Reshaping a nanobody against a Verrucomicrobiota globin

The starting design was a nanobody modelled against the helices of a globin from Verrucomicrobiota, touching it with all three CDR loops and part of its framework. Every structure here, and every verdict on whether binding rose, fell or held, came from computation rather than measurement.

The target, possibly one domain of the protein: MPTRLEFSRRKDEPFENNATEPPSAALLAAQQVVPFVFNHYTGSAAYRQKINALATRTQVQARDVFDLHHLSHYAAAGRESPPELVEQAIGQLGLISFAMFQDQVVPFLPADLAAHYGTPEAWKTMSEKVWHDLMAALPPSSP

The starting nanobody, numbered sequentially along its chain: DVQLQASGGGSVQAGGSLRLSCVASQNSMIQGPHGWYRQVPGSQRERVALIFGDVTSLAGSVEGRFTISRDNAKNSIYLQMNNLKPEDSAVYYCRALGLDGYWGQGTQVTVSS

The two are predicted to dock like this:
């Protein structure tokens, strides 16, 4: 069964049956069959959770823009977020500067990503993409 | 608290023009994302236009007729409304997006046939 996880395979090992808990059946299934489907659902939920995080933080975090950008495949999920929350997130995005991103995020990226995202131009492109995605999540105002 | 003061409303015949202004009490607030909204009594406020940096967005119903702009020297954002229609009649509000309480006082626009 190429797409199916094996539930009991850890029992054949030294930790089996007598002492240690093997990974759950859900974990094994997720590795073989469900990871694709589960990642799609977690991507949509993650996008909405990041809208909420950006909207409600008492202090803005530049990582939220980076994460929303990398979750942009799931940006349609923002239409399920309350419009007021999306508008709040847009306003909070306006408080996040390249200097904050350069200080808080870039140093923790792998070198190739740091070189790619560590410029004002890449930041502007990334943040404007996130802004456009959030705008698209708001209800249409034309008939 | 930053206060936003909307002005420039009035009465005009269909096909006419008006320019709405929104002045912020603190310069830093005019730099962030802002929007114009309108409300007819008994309805929810409708988004009309947004501006963030160099990027603007207009509702489909006003695209091609309205323009949103920013003047940093005057600490203001503007909504230029051309070719006005009776359905554009509403109270217009400006808002700083993000923080609660950044609605400007509304300005009435009335467009007669």
């Amino acid at each position: 069964m190429p797409t199916r996880l094996e539930f009991s395979r850890r029992k054949d090992e030294p930790f089996e049956n007598n002492a240690t808990e093997p990974p759950s059946a859900a974990l094994l299934a997720a590795q073989q069959v469900v990871p694709f489907v589960f990642n799609h659902y977690t991507g949509s939920a993650a996008y909405r959770q990041k809208i909420n995080a950006l909207a409600t933080r008492t202090q803005v975090q530049a990582r939220d823009v980076f994460d929303l950008h990398h979750l942009s495949h799931y940006a349609a999920a923002g239409r399920e977020s309350p419009p007021e929350l999306v508008e709040q997130a847009i306003g909070q995005l306006g408080l996040i500067s390249f200097a904050m991103f350069q200080d808080q995020v870039v140093p923790f990226l792998p070198a190739d990503l740091a070189a790619h995202y560590g410029t004002p131009e890449a930041w502007k492109t990334m943040s404007e993409k996130v802004w456009h995605d959030l705008m698209a999540a708001l209800p249409p105002s034309s008939p | 608290d930053v206060q936003l003061q909307a002005s420039g409303g009035g009465s005009v015949q269909a096909g006419g023009s008006l320019r709405l202004s929104c002045v912020a009490s603190q310069n830093s607030m005019i730099q962030g994302p802002h929007g114009w909204y309108r409300q007819v009594p008994g309805s929810q406020r409708e988004r009309v236009a947004l501006i963030f940096g160099d990027v603007t967005s207009l509702a489909g119903s006003v695209e091609g007729r309205f323009t949103i702009s920013r003047d940093n020297a005057k600490n203001s954002i503007y909504l230029q409304m051309n070719n006005l229609k009776p359905e554009d009649s509403a109270v217009y509000y400006c808002r700083a997006l993000g923080l609660d309480g950044y609605w400007g006082q509304g300005t009435q626009v009335t467009v007669s046939s």

In CDR1, Pro33 rested on the target's Ile90 and Gly94. In CDR2, Leu50 lay against the target's Met135, Phe52 against its Leu93, Gly94 and Trp131, and Val55 against that same tryptophan. The target's Glu87 formed a salt bridge with Arg95 of CDR3 and a hydrogen bond with framework Tyr37, while framework Arg47 held the target's loop at Leu138 and Pro139.

The first mutant changed valine 55 to aspartate, leucine 97 to glutamate, leucine 99 to valine and aspartate 100 to leucine. Predicted binding was worse than at the start, and no reliable pose emerged. Acids beside the target's Trp131 and Glu87 may have been unwelcome, but no single substitution could be blamed.

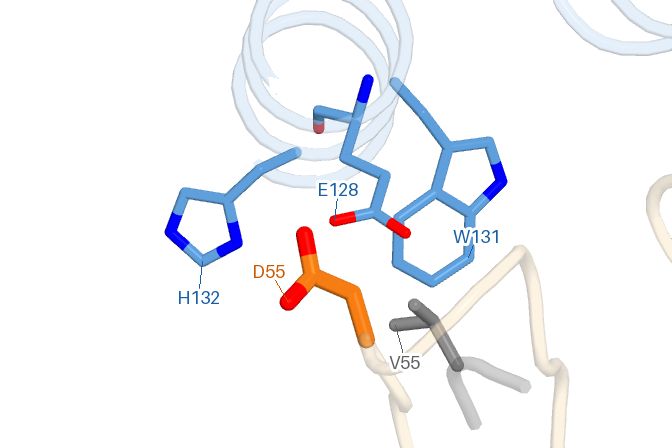
Valine 55 to aspartate near Glu128, Trp131 and His132, with the old side chain gray, the new one orange and target residues blue. Here and below, any dashes link polar atoms that lie close in one sampled model; some don't hold up in repeat predictions, and the text doesn't count them.

When valine 55 went to tyrosine, predicted affinity fell. The valine had sat against the target's Trp131, whereas the tyrosine mutant could not be placed with confidence. Perhaps there was too little room for a ring.

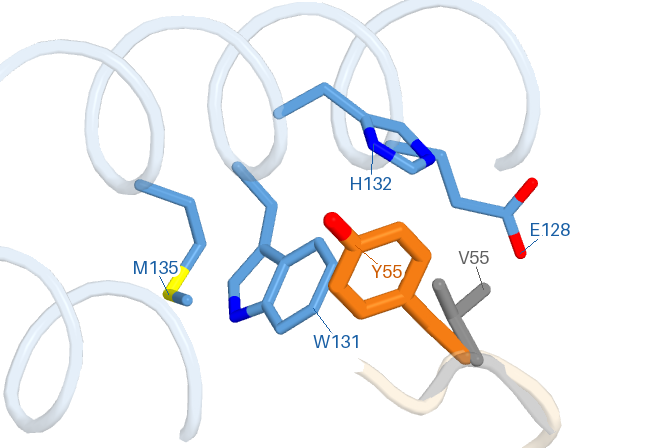
Valine 55 to tyrosine, laid onto the earlier pose, near the target's Glu128, Trp131, His132 and Met135.

Proline 33 to leucine, arginine 95 to tyrosine, leucine 97 to glutamine and glycine 98 to asparagine together made a computed setback. The pose became uncertain. This combination removed the charge facing the target's Glu87 and enlarged residues beside its Ile90 and Gly91, and either could have hurt.

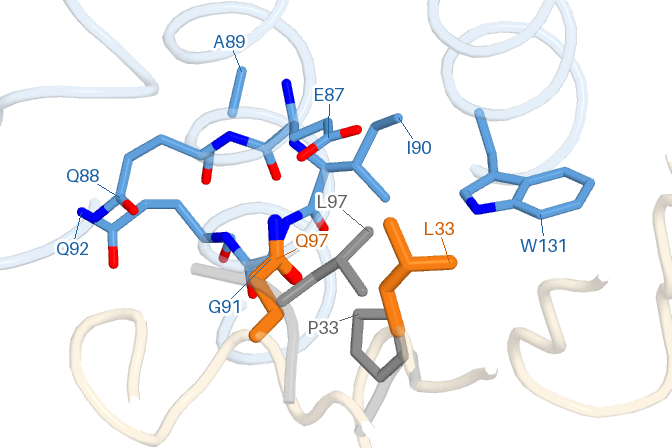
Leucine 97 to glutamine and proline 33 to leucine, laid onto the earlier pose, near the target's Glu87, Ile90 and Trp131.

With leucine 99 to arginine, modelled binding was on par with the working design, still the starting sequence. The leucine had made no lasting contact, and the arginine only grazed the target's Leu95. The substitution was not kept.

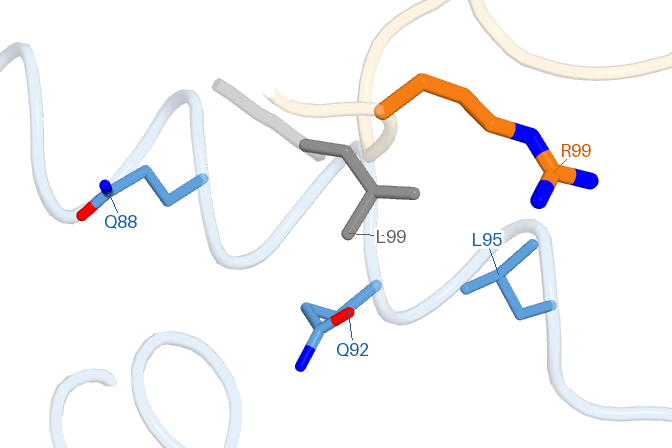
Leucine 99 to arginine near the target's Gln88, Gln92 and Leu95.

Changing phenylalanine 52 to leucine, serine 57 to arginine, arginine 95 to methionine and glycine 98 to leucine lowered predicted affinity. No dependable pose remained. The ring against the target's Trp131 and the charge facing its Glu87 had gone at once, so their effects could not be separated.

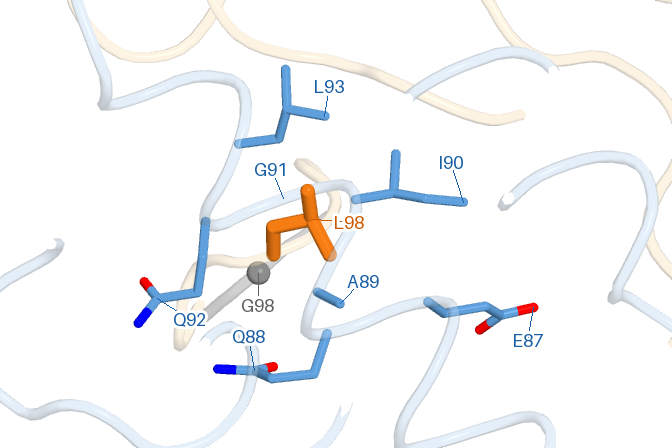
Glycine 98 to leucine, laid onto the earlier pose, beside the target's Glu87 through Leu93.

Valine 55 to isoleucine was computed to be neutral. Isoleucine retained the contact with the target's Trp131 and also reached Glu128. An extra carbon seemed tolerable but brought no clear benefit, so valine stayed.

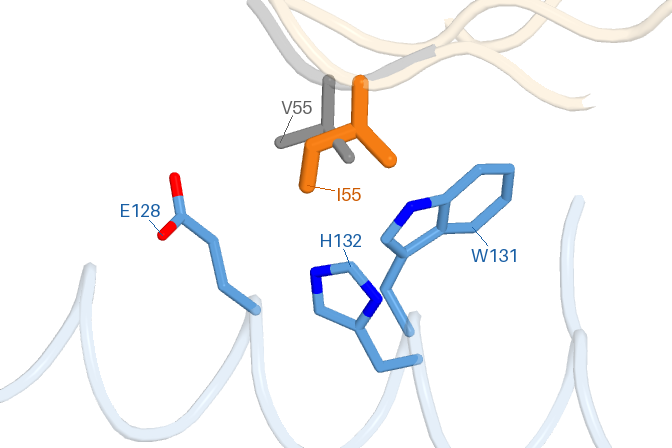
Valine 55 to isoleucine near the target's Glu128, Trp131 and His132.

A mutant with leucine 50 to lysine, threonine 56 to isoleucine, alanine 59 to glycine and leucine 97 to valine was predicted to bind worse than the working design. Its placement was unresolved. Only Leu50 had made a firm contact, with the target's Met135, so a charge on that greasy surface was a plausible but unproven cause.

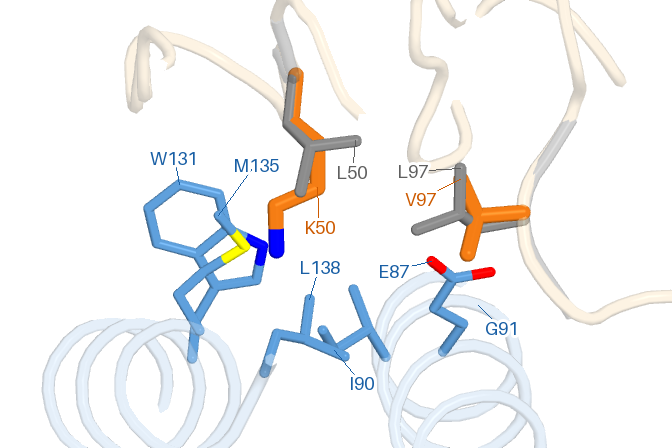
Leucine 97 to valine and leucine 50 to lysine, laid onto the earlier pose, near the target's Ile90, Trp131 and Met135.

When arginine 95 alone became histidine, expected affinity dropped. The arginine had paired with the target's Glu87, and without it no convincing pose appeared. Histidine, shorter and mostly uncharged, probably could not replace that salt bridge.

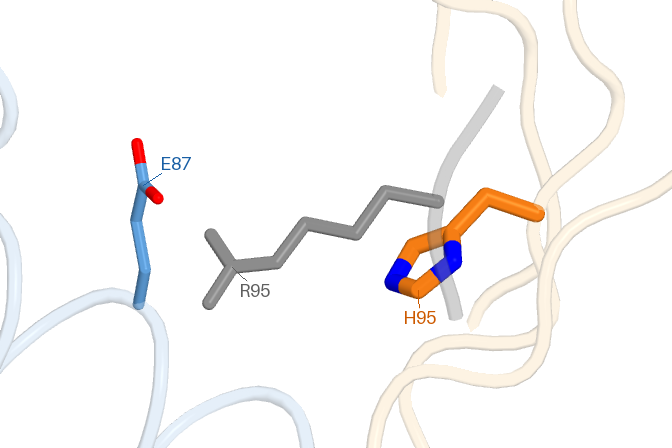
Arginine 95 to histidine near the target's Glu87.

Valine 55 to alanine was a predicted improvement and became the working design. Where valine had touched the target's Trp131, alanine nestled against Glu128, Trp131 and His132. Nearby, the binder's Phe52 gained contact with the target's Ser127 and Glu128, and Asp54 formed a salt bridge with its Lys124. The smaller side chain apparently let CDR2 settle closer, consistent with isoleucine offering nothing and tyrosine doing harm.

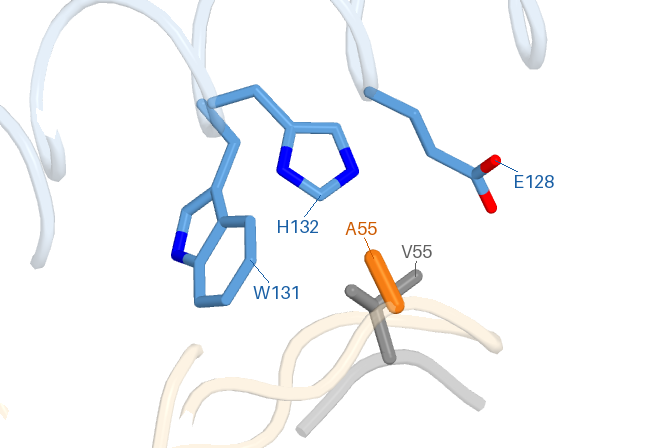
Valine 55 to alanine near the target's Glu128, Trp131 and His132.

After aspartate 54 to glutamate, modelled binding was worse than that of the new working design. Aspartate had paired with the target's Lys124 and made a backbone hydrogen bond to Glu128, despite lying near that like charge. Glutamate gave no trustworthy pose, suggesting that length mattered as well as charge.

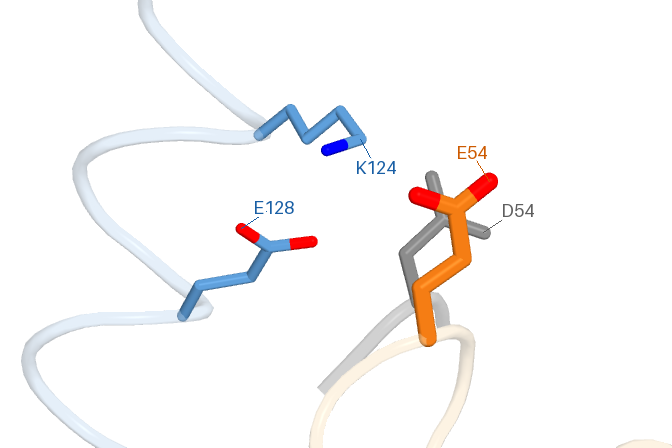
Aspartate 54 to glutamate near the target's Lys124 and Glu128.

Changing glutamine 31 to threonine raised predicted affinity, and it was carried forward alongside Ala55. Neither residue touched the target consistently at this CDR1 position, so the contacts did not explain the gain.

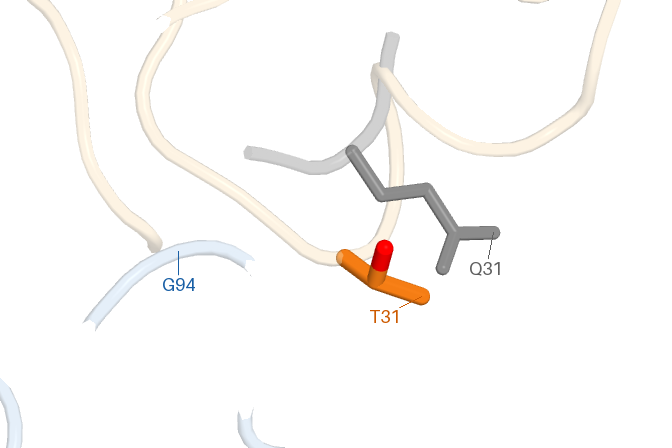
Glutamine 31 to threonine near the target's Gly94.

Threonine 31 to valine, leucine 50 to isoleucine, aspartate 54 to serine and arginine 95 to aspartate amounted to a large computed setback. The mutant had no well-defined pose. It gave up the salt bridge to the target's Lys124, reshaped the side chain on Trp131 and Met135, and put an acid near Glu87, which Arg95 had by then been touching only lightly. Any of these could have contributed.

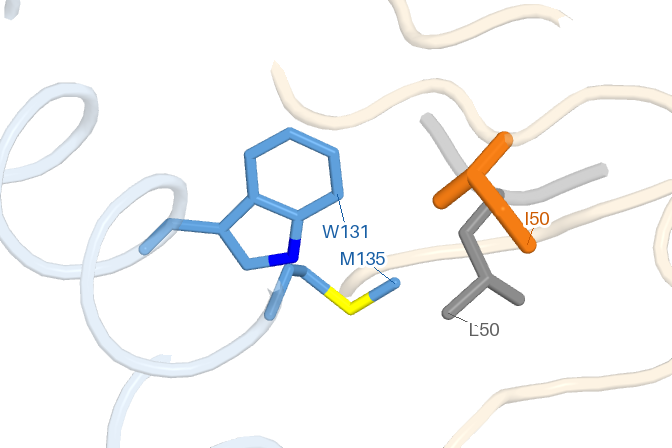
Leucine 50 to isoleucine near the target's Trp131 and Met135.

With threonine 31 to serine, phenylalanine 52 to tryptophan, aspartate 54 to glutamine and serine 57 to glycine, predicted binding was far worse than the working design's. Tryptophan kept much of the phenylalanine's packing, but glutamine let go of the target's Lys124 and Glu128, and glycine lost serine's contact with Trp131. The binder's Leu50 also slipped off that tryptophan, and Ala55 off His132. Contacts gained by Tyr37 and Leu97, at the target's Glu87 and Ile90, apparently could not offset a loosened CDR2.

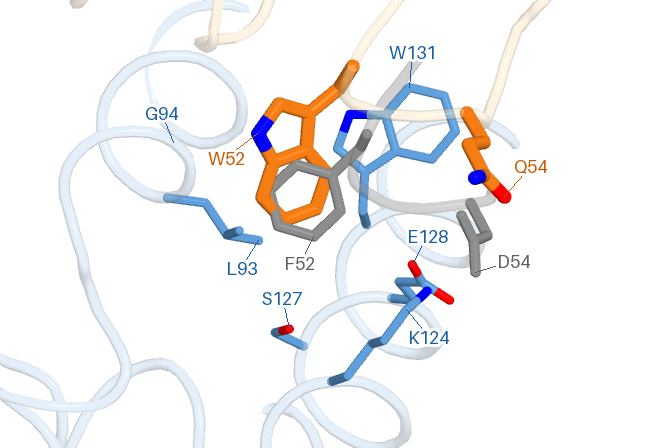
Phenylalanine 52 to tryptophan and aspartate 54 to glutamine near the target's Leu93, Lys124, Glu128 and Trp131.

When phenylalanine 52 alone became leucine, computed affinity fell sharply. The ring had spanned the target's Leu93, Ser127, Glu128 and Trp131, and leucine yielded no reliable pose. Being hydrophobic did not seem enough, and the broad, flat shape probably mattered.

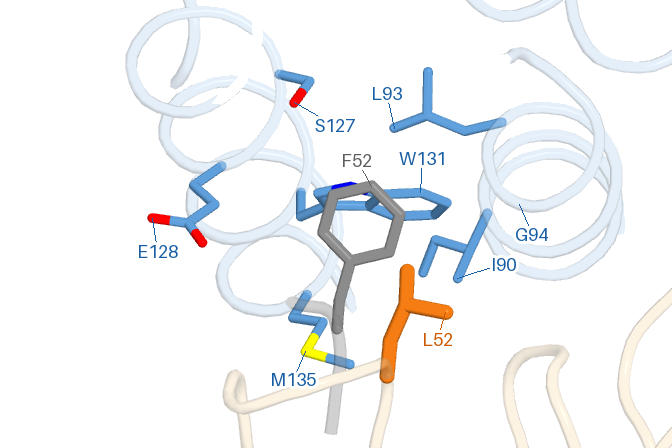
Phenylalanine 52 to leucine near the target's Leu93, Ser127, Glu128 and Trp131.

Phenylalanine 52 to threonine was a large predicted setback. Again the binder could not be confidently placed. Smaller and more polar, threonine presumably left the space between the target's Leu93 and Trp131 unfilled.

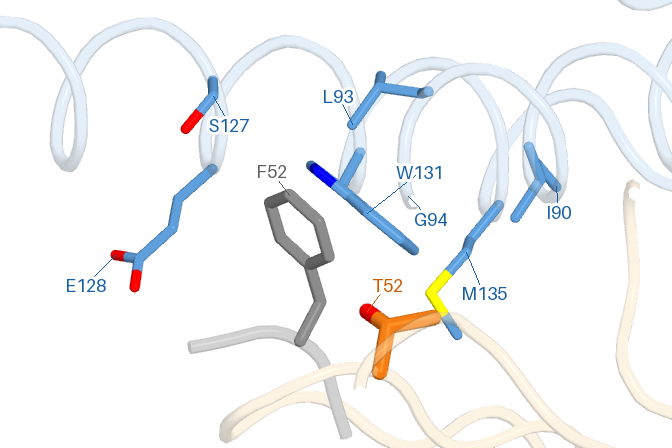
Phenylalanine 52 to threonine near the target's Leu93, Ser127, Glu128 and Trp131.

Aspartate 54 to glutamate, now tried with Thr31 present, gave far worse modelled binding than the working design. Glutamate kept the salt bridge to the target's Lys124, but the backbone hydrogen bond to Glu128 disappeared. The longer side chain may have displaced the loop, which would also fit the earlier glutamate result.

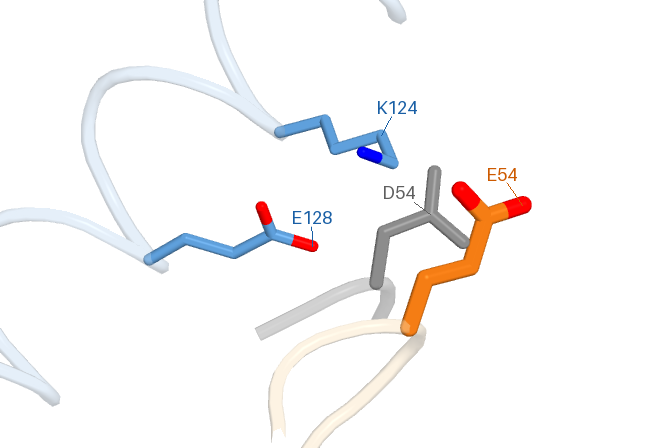
Aspartate 54 to glutamate near the target's Lys124 and Glu128.

When proline 33 became threonine, predicted affinity rose greatly, and this became the working design. By then the proline had been resting only on the target's Gly94. Threonine packed against Ile90 and Trp131 and hydrogen-bonded to the tryptophan. Its methyl and hydroxyl groups likely suited a site combining a greasy surface with a polar ring nitrogen.

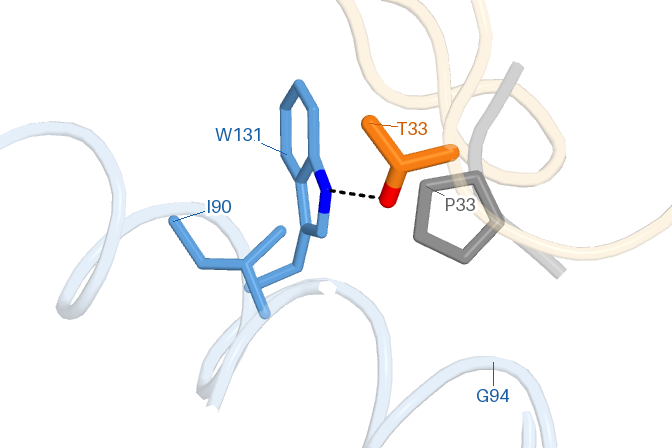
Proline 33 to threonine near the target's Ile90, Gly94 and Trp131.

Serine 28 to valine, glycine 53 to isoleucine, leucine 99 to arginine and aspartate 100 to glutamate together made a computed improvement, and all were kept. Glycine had only brushed the target's Glu128, whereas isoleucine packed against it and Lys124, and the binder's Ala55 gained a backbone hydrogen bond to Glu128. Unlike the uninvolved leucine, Arg99 hydrogen-bonded to the target's Gln92 and to the backbone of Arg57 and Thr58, reached Gln88 through a backbone hydrogen bond, and leaned on Leu95. Positions 28 and 100 stayed clear of the target. Arg99 alone had been neutral in the starting design, so it may have needed the altered surroundings, or the gain may have come from its companions.

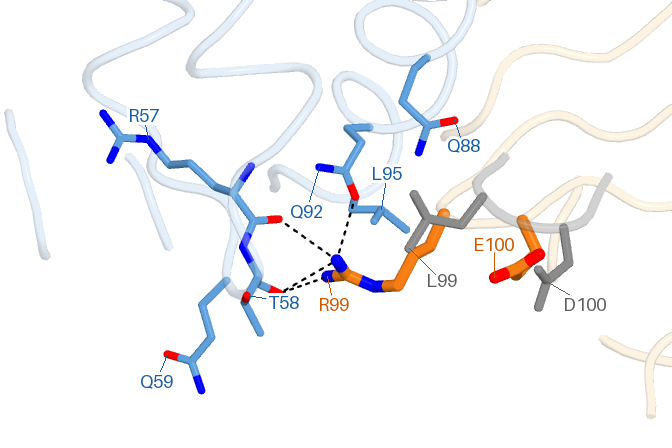
Leucine 99 to arginine and aspartate 100 to glutamate near the target's Arg57, Thr58, Gln88, Gln92 and Leu95.

That mutant was the best overall, with a confidently modelled interface and far better predicted binding than the start. It carried Val28, Thr31, Thr33, Ile53, Ala55, Arg99 and Glu100, and its Thr31 now hydrogen-bonded to the backbone of the target's Gly94.

The final sequence: DVQLQASGGGSVQAGGSLRLSCVASQNVMITGTHGWYRQVPGSQRERVALIFIDATSLAGSVEGRFTISRDNAKNSIYLQMNNLKPEDSAVYYCRALGREGYWGQGTQVTVSS

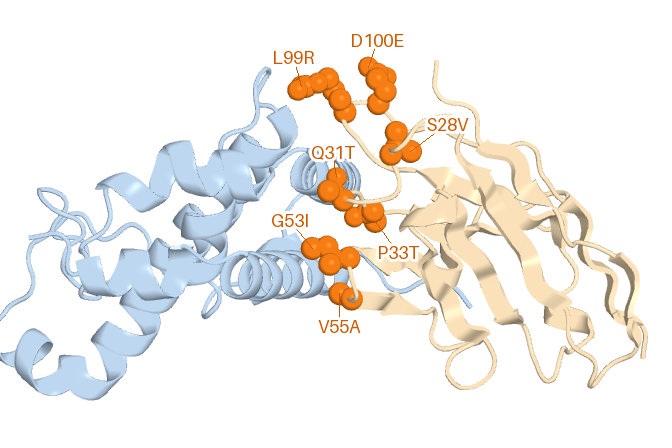
The whole final complex, with the target pale blue, the binder pale orange and side chains that differ from the start as orange spheres.

So what did this target want? The predictions favored a close fit around its Trp131, with the binder supplying phenylalanine at 52, a small alanine at 55 and a hydrogen-bonding threonine at 33. They favored a short acid at 54 for the target's Lys124, arginine at 95 for its Glu87, and threonine at 31 for less clear reasons. The binder's Leu50 and Arg47 held the target's Met135 and the loop beyond it, while Ile53 and Arg99 extended the interface, though none of these was shown to help on its own. The predictions argued against a bulky ring at 55, a smaller side chain at 52, a longer acid at 54, and giving up the positive charge at 95.